# Mutational analysis of a minibinder against a hemerythrin-like protein

The target is a hemerythrin-like domain-containing protein from *Rhodanobacter denitrificans*, of which the sequence shown may be a single domain.

Target sequence: MKLTALLRDQHVRMHRLLAEVQQLGIRKEAGRERLRQLRALIVEHLRHEDAEFYPALQRNAATQELAHTYANEMRQLSAEILGFFDTWQHGGDTLAFGRHYGRLLGLLNRRWAGEEIRLYPAYDQHCRRSDAA

Starting binder sequence: MSRSELLKKVKELAMRIIEKLKKMGEDAREWLENVKEFLETVKKYPPYASKEFLKRDIKMLKLIEEVVD

Predicted structure:
């Protein structure tokens, strides 16, 4: 499987888990379990990006500026995402959770759209040849 | 739905969410900025953005709208 196909598949699975968390809520253990599953998937996703995806983009002159922008944002986003899970995985105030969760959805929505429309196609176009190592 | 109709739906949903977030005031500022940036990304979609991708955008926006409401 191509790296970008794997990353897109992980986005699909993350979308499903987000919907399940939202439907179940954090007052139910099943909802908190979905949060933990989502966290694990996001960590795996970020690990693939850090180890393979971003290094390849940064090595290529055609994509390095784009990669710089997204990599900087990713570092900030990763901290915010992991902080979200640390805050809520054991439950908490429903209203405060909803506000934080909605903000997280906005962040993920923006990030994933940019990745799938701009960043992943750039990788496929330029970096598979650049992966000659 | 056609790819064009799906894209129009994505834009309409994003704009509707933006209007709702504006009514929530300063507490929703960061959230509002993220959805606005998403809408700007949508305006730059290539003509061949897949229907599958657009359907996922719609699903995500519906999740966001449910939380806003």
């Amino acid at each position: 499987m191509k790296l970008t196909a794997l990353l897109r598949d992980q986005h699909v699975r993350m979308h499903r888990l987000l919907a399940e968390v939202q439907q179940l809520g954090i007052r139910k253990e099943a909802g908190r379990e979905r949060l933990r599953q989502l966290r694990a998937l996001i960590v795996e996703h970020l690990r693939h990006e850090d180890a393979e995806f971003y290094p390849a983009l940064q090595r290529n002159a055609a994509t390095q500026e784009l990669a710089h922008t997204y990599a900087n944002e990713m570092r900030q986003l990763s901290a915010e995402i992991l902080g979200f899970f640390d805050t809520w995985q054991h439950g908490g105030d429903t209203l405060a959770f909803g506000r934080h969760y909605g903000r997280l959805l906005g962040l993920l929505n923006r990030r994933w759209a940019g990745e799938e429309i701009r960043l992943y196609p750039a990788y496929d176009q330029h970096c598979r040849r650049s992966d000659a190592a | 739905m056609s790819r064009s109709e799906l894209l129009k739906k994505v834009k309409e949903l994003a704009m509707r969410i933006i209007e709702k977030l504006k009514k929530m005031g300063e507490d929703a500022r960061e959230w509002l900025e993220n959805v606005k940036e998403f809408l700007e990304t949508v305006k730059k979609y290539p003509p061949y953005a897949s229907k599958e991708f657009l359907k996922r955008d719609i699903k995500m926006l519906k999740l966001i709208e449910e939380v806003v409401d």

The site is helical, lying mainly along target residues Val12 to Gln22 and Gly98 to Pro121, where small and nonpolar side chains are interspersed with arginines. The 69-residue, three-helix binder approaches it with helices 2 and 3. All complexes are modeled, and every binding outcome is a prediction from those models rather than a measurement. Each design mutates the best binder so far, called the parent.

## 1. Asp27 to Leu and Asn34 to Lys

Binder loop residue Asp27 forms a salt bridge with target Arg99. Asn34, in helix 2, rests against target Gly106 and Leu107 and hydrogen-bonds to Arg110. The pair of mutations is predicted to impair binding severely and is discarded. No reliable binding mode emerges. Lysine may be repelled by the nearby target arginines, but neither mutation is tested alone.

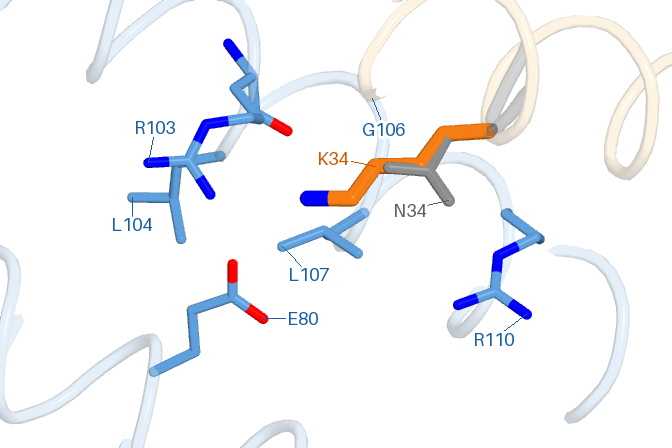
Asn34 to Lys, overlaid on the parent's pose near target Gly106, Leu107 and Arg110, with the old side chain gray, the new one orange and target residues blue. These views use one predicted model apiece and draw its polar contacts as dashes; some don't hold up in repeat predictions, and the text doesn't count them.

## 2. Asp27 to Trp

The same aspartate, paired with target Arg99, now changes alone. Computed binding goes down sharply, and the starting binder remains the parent. The complex is too uncertain to interpret, though a bulky indole may be hard to accommodate in this loop.

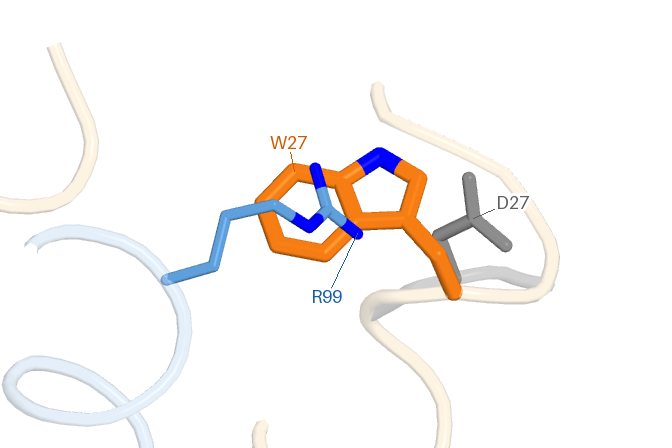
Asp27 to Trp, overlaid on the parent's pose beside target Arg99.

## 3. Met60 to Leu

Met60, in helix 3, sits among target His15, Leu18, Leu105, Leu108, Asn109 and Trp112. Predicted affinity is much higher, and this design becomes the parent.

Leu60 keeps only His15, Asn109 and Trp112. Elsewhere, binder Tyr45 gains a hydrogen bond to target Arg118, Thr41 reaches target Ile117, and Asn34 shifts its packing from target Gly106 to Arg110. The salt bridges of binder Asp27 and Glu37 disappear, so neither seems essential. The shorter, less flexible leucine may let the helices seat more favorably, despite touching less of the target.

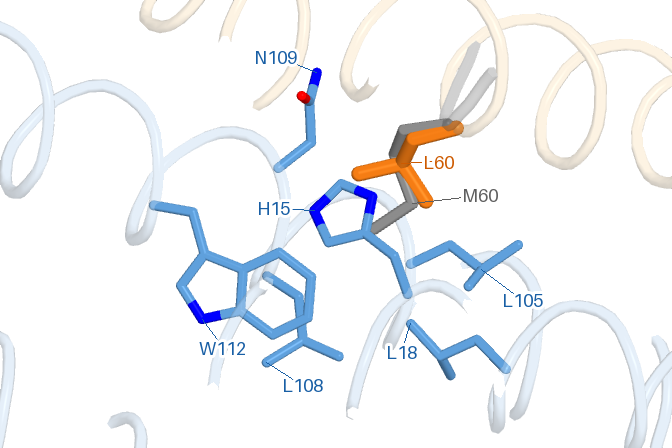
Met60 to Leu among target His15, Leu18, Leu105, Leu108, Asn109 and Trp112.

## 4. Leu61 to Glu

Leu61, in helix 3, only grazes target Asn109. The design ranks far worse and is dropped. It has no dependable placement on the target. So slight a contact hardly explains the loss; the leucine may instead support the binder's own core, where a charge would be costly.

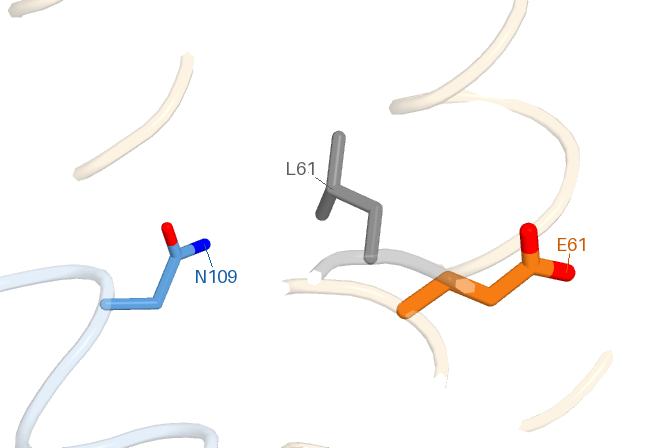
Leu61 to Glu, overlaid on the parent's pose near target Asn109.

## 5. Tyr48 to Leu and Leu63 to Asn

Binder loop residue Tyr48 leans on target Ile117. Leu63, in helix 3, contacts target Ala19 and Gln22, with a backbone hydrogen bond to the latter. Predicted affinity is much lower, so the parent stands. The modeled arrangement is unreliable. Asparagine is polar and a poor helix former, and leucine offers less surface than tyrosine, so either change could be responsible.

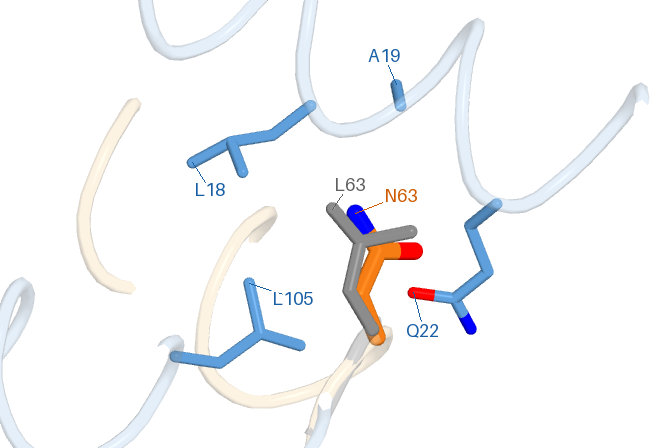
Leu63 to Asn, overlaid on the parent's pose near target Leu18, Ala19, Gln22 and Leu105.

## 6. Trp31 to Ile and Thr41 to Leu

Both positions are in helix 2. Trp31 lies against target Gly102 and Arg103 and hydrogen-bonds to the Gly102 backbone, while Thr41 touches target Ile117. Together the mutations are predicted to improve binding greatly, and both join Leu60 in the new parent.

Ile31 covers the same residues without the hydrogen bond, and Leu41 meets target Ala113 and Arg118. Binder Glu30 regains a salt bridge with target Arg103, and Asn34 returns to target Gly106. A smaller residue opposite the glycine may allow a closer approach, while leucine adds nonpolar surface and favors the helix. Their separate contributions are unknown.

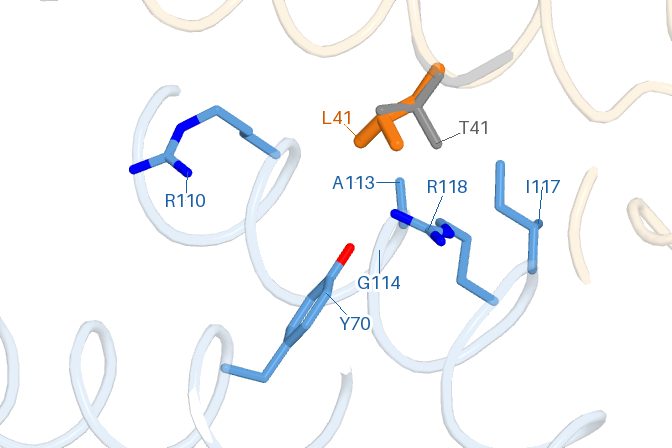
Thr41 to Leu near target Ala113, Gly114, Ile117 and Arg118.

## 7. Glu52 to Ser

Glu52, in helix 3, has no persistent contact with the target. Computed binding is essentially unchanged, and the mutation is not kept. Serine also stays clear of the target, suggesting that this charge contributes little.

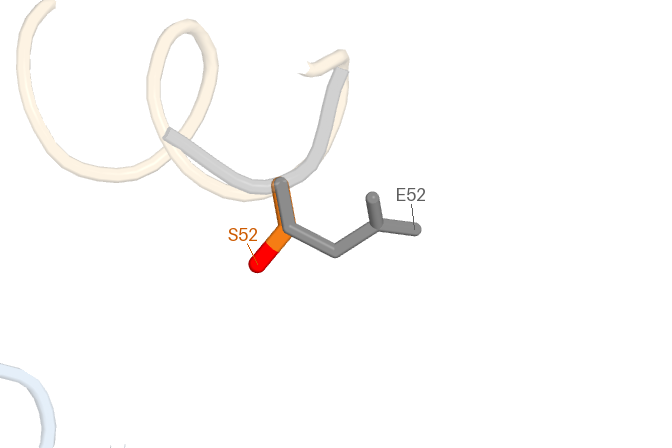
Glu52 to Ser, with no target residue close enough to draw.

## 8. Glu30 to Val

Glu30, in helix 2, lies against target Arg103 and forms a salt bridge with it, but is also near the like-charged target Glu80. The design ranks about level with the parent, which is retained. Val30 still touches Arg103, and binder Val67 picks up target Tyr101. Relief from repulsion may offset the lost salt bridge.

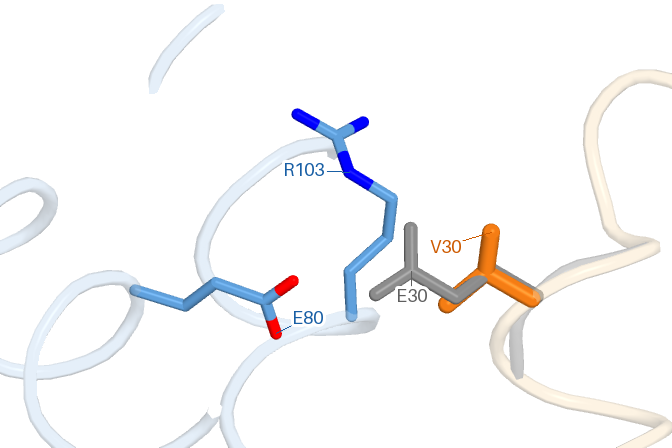
Glu30 to Val beside target Glu80 and Arg103.

## 9. Glu66 to Asp

Glu66, late in helix 3, hydrogen-bonds to target Gln22. Predicted affinity holds steady, and glutamate stays. Asp66 makes the same bond, so either length of acidic side chain appears adequate.

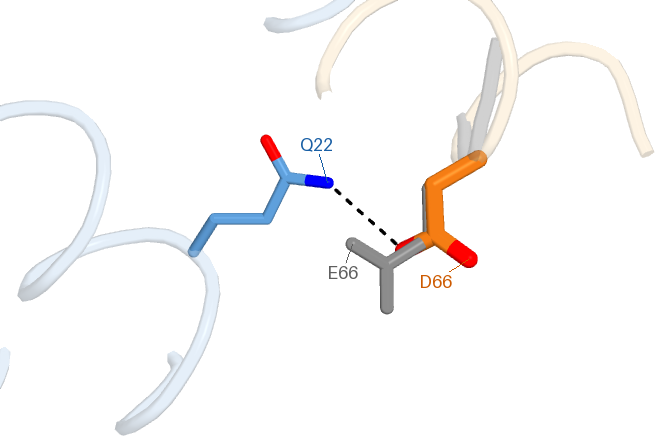
Glu66 to Asp beside target Gln22.

## 10. Leu13 to Ala and Val68 to Leu

Neither Leu13, in helix 1, nor Val68, at the end of helix 3, steadily touches the target. Computed binding goes down steeply, and both mutations are rejected. The new residues also lie outside the interface, so target contacts offer no explanation. Shortening Leu13 might loosen the binder's fold, although that change is not isolated.

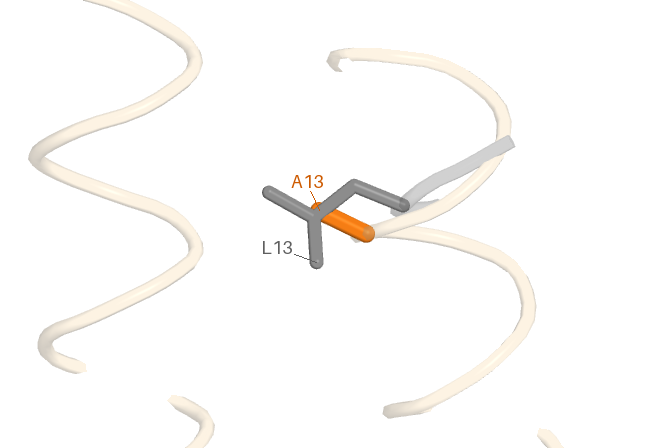
Leu13 to Ala, with no target residue in range.

## 11. Glu30 to Ser and Glu33 to Asn

In helix 2, Glu30 pairs with target Arg103, whereas Glu33 has no lasting partner on the target. This combination ranks far worse and is set aside. Neither new residue engages the target, and binder Leu41 and Tyr45 both lose target Arg118. These distant losses suggest a shifted binder, perhaps because serine and asparagine support a helix less well than glutamate.

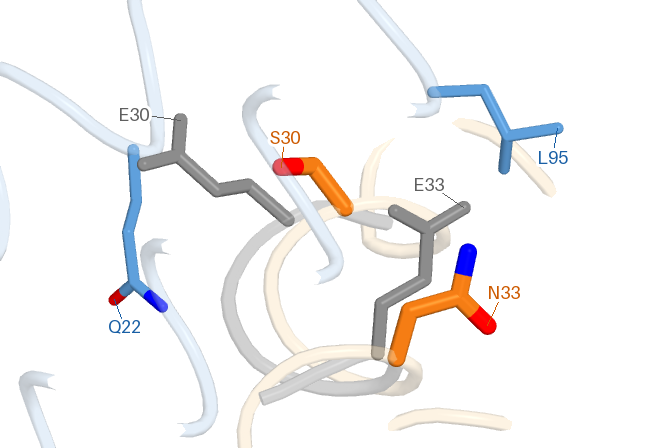
Glu30 to Ser and Glu33 to Asn, with the parent overlaid on the new pose and target Gln22 and Leu95 drawn.

## 12. Ser4 to Glu and Glu5 to Gln

These residues begin helix 1, away from the interface. The mutations are predicted to leave binding much as it was and are not adopted. Neither replacement reaches the target, and although binder Val67 gains target Tyr101, that contact brings no evident benefit.

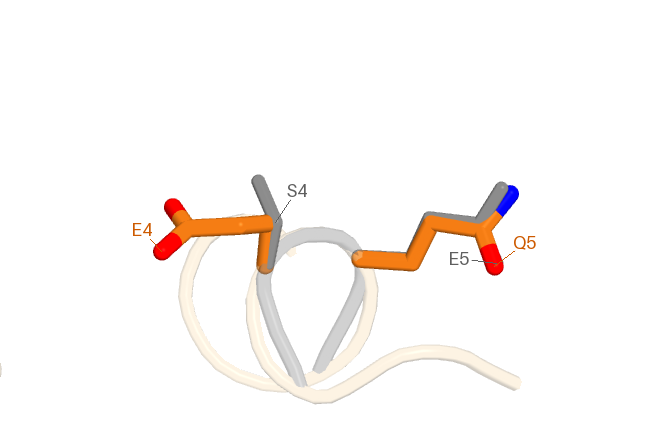
Ser4 to Glu and Glu5 to Gln, with no target residue nearby.

## 13. Phe53 to Pro

Phe53, early in helix 3, covers target Ala113, Glu116 and Ile117. Predicted affinity is about the same, and the parent keeps phenylalanine.

Pro53 merely brushes Glu116. Binder Leu41 extends to target Gly114 and Ile117, Tyr48 trades target Pro121 for Glu116, and Leu60 loses target Trp112. Neighbors may thus compensate for the missing ring, and proline is often tolerated near the start of a helix.

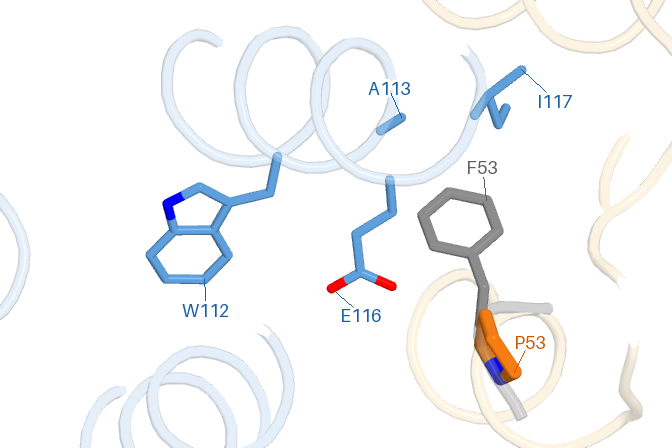
Phe53 to Pro near target Trp112, Ala113, Glu116 and Ile117.

## 14. Glu30 to Lys and Ile64 to Ala

Glu30 sits between target Glu80 and Arg103, and Ile64, in helix 3, rests on target Leu105 and Asn109. The double mutation is predicted to impair binding strongly and goes no further. No well-defined complex results. Lysine could repel Arg103, despite complementing Glu80, and alanine could leave Leu105 uncovered; the effects cannot be separated.

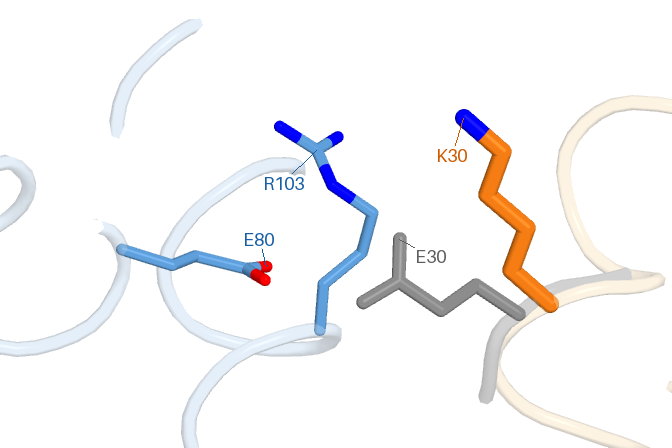
Glu30 to Lys, overlaid on the parent's pose near target Glu80 and Arg103.

## 15. Glu30 to Gln

This mutation keeps the shape of the side chain that pairs with target Arg103 but removes its charge. Computed binding goes down sharply, leaving the parent in place. The binder's position is uncertain. Loss of the salt bridge is an insufficient explanation, because valine also lacks it and is tolerated. The contacts do not account for the difference.

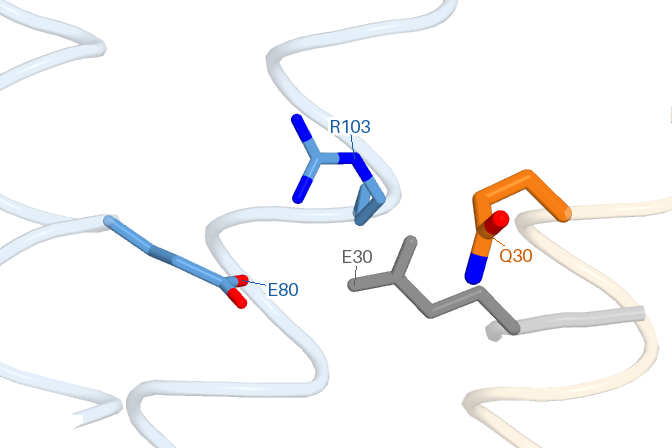
Glu30 to Gln near target Glu80 and Arg103.

## 16. Lys8 to Gln and Val68 to Ile

Lys8, in helix 1, and Val68, in helix 3, have no stable target contacts. The design ranks alongside the parent without replacing it. Both new residues remain off the interface, while binder Val67 gains target Gln22. Position 68 apparently accepts a slightly larger branched residue, which is consistent with Leu13 mattering in design 10 but does not establish it.

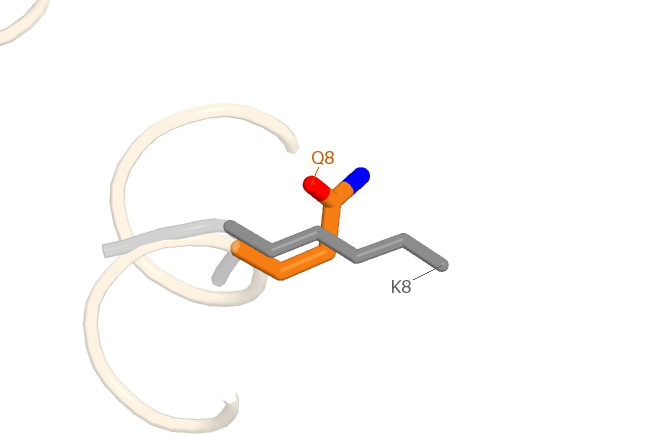
Lys8 to Gln, with no target residue within reach.

## 17. Phe53 to Ser and Ile64 to Gln

In helix 3, Phe53 contacts target Ala113, Glu116 and Ile117, and Ile64 contacts target Leu105 and Asn109. Predicted affinity is far lower, and neither mutation is carried forward.

Ser53 scarcely reaches Glu116. Gln64 still touches Leu105 and hydrogen-bonds to the target backbone at Gly102 and Gly106, while binder Leu60 exchanges target Trp112 for Leu105. The new bonds may not repay the cost of burying an amide. Proline's tolerance at 53 casts suspicion on Gln64, although serine could also contribute.

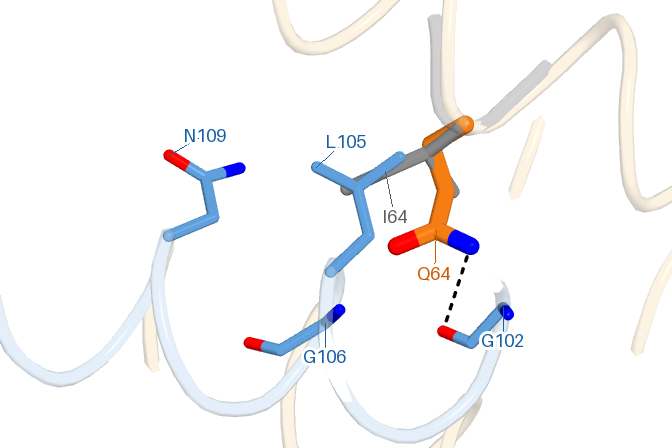
Ile64 to Gln near target Gly102, Leu105, Gly106 and Asn109.

## 18. Leu41 to Ala and Arg56 to Thr

Leu41, in helix 2, meets target Ala113 and Arg118. Arg56, in helix 3, lies along target Val12 and His15 and forms a salt bridge with Glu116. The design ranks much worse, and the parent is retained. No trustworthy complex is obtained. Both replacements are probably too short to preserve the original contacts, and threonine cannot form the salt bridge, but neither loss is isolated.

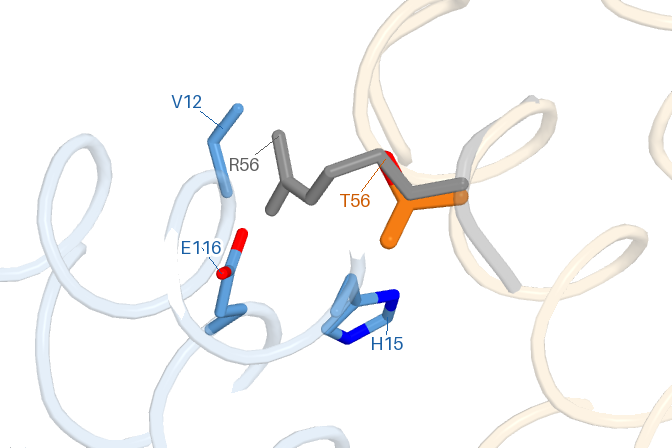
Arg56 to Thr, overlaid on the parent's pose near target Val12, His15 and Glu116.

## 19. Phe38 to Gln

Phe38, in helix 2, lies over target Asn109 and Ala113. Computed binding goes down, though less than in the other losses, and phenylalanine stays. Gln38 touches the same residues, while binder Asp57 gains a hydrogen bond to Asn109 and Val67 reaches target Tyr101. A broad nonpolar ring probably covers this patch better than a flexible amide.

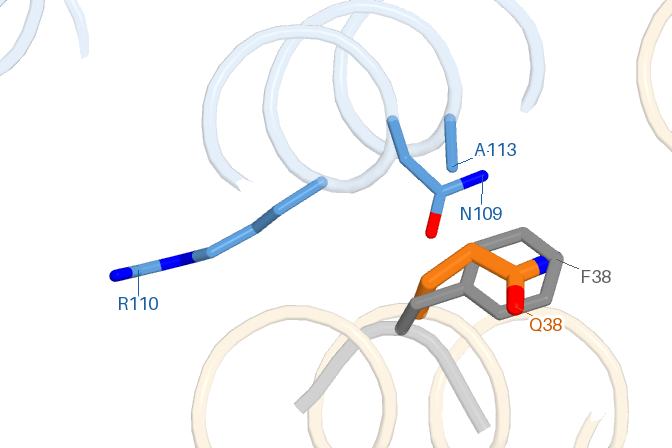
Phe38 to Gln near target Asn109, Arg110 and Ala113.

## The best design and what the target favors

Design 6 is the best overall, carrying Trp31 to Ile, Thr41 to Leu and Met60 to Leu. It ranks far better than the starting binder, and its interface is modeled with confidence.

Final binder sequence: MSRSELLKKVKELAMRIIEKLKKMGEDAREILENVKEFLELVKKYPPYASKEFLKRDIKLLKLIEEVVD

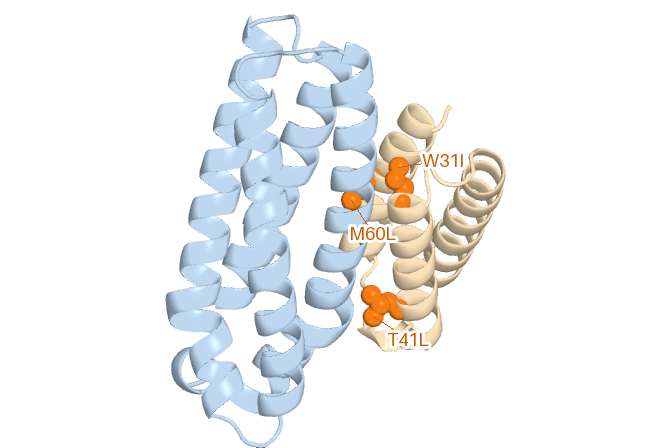
The final complex, with the target pale blue, the binder pale orange and side chains that differ from the start as orange spheres.

The predictions favor a largely nonpolar binding face. Leucine is preferred to methionine at binder position 60, against target His15, Asn109 and Trp112, and phenylalanine to glutamine at 38, over target Ala113. Ile31 and Leu41 are favored as a pair, facing target Gly102 and Ala113 respectively. Binder Tyr48, Leu63 and Ile64 appear worth keeping against target Ile117, Ala19 and Leu105, although each is changed only in combination.

Polar contacts border this face: binder Asn34 and Glu37 meet target Arg110, Tyr45 meets Arg118, Arg56 meets Glu116, and either acid at 66 meets Gln22. Binder position 30 accepts glutamate or valine, and 53 accepts phenylalanine or proline.

The predictions disfavor tryptophan at binder position 27, glutamine at 30 and glutamate at 61. More tentatively, they argue against lysine beside the target's arginines, shrinking nonpolar residues that may support the binder's fold, and exchanging nonpolar packing for extra hydrogen bonds.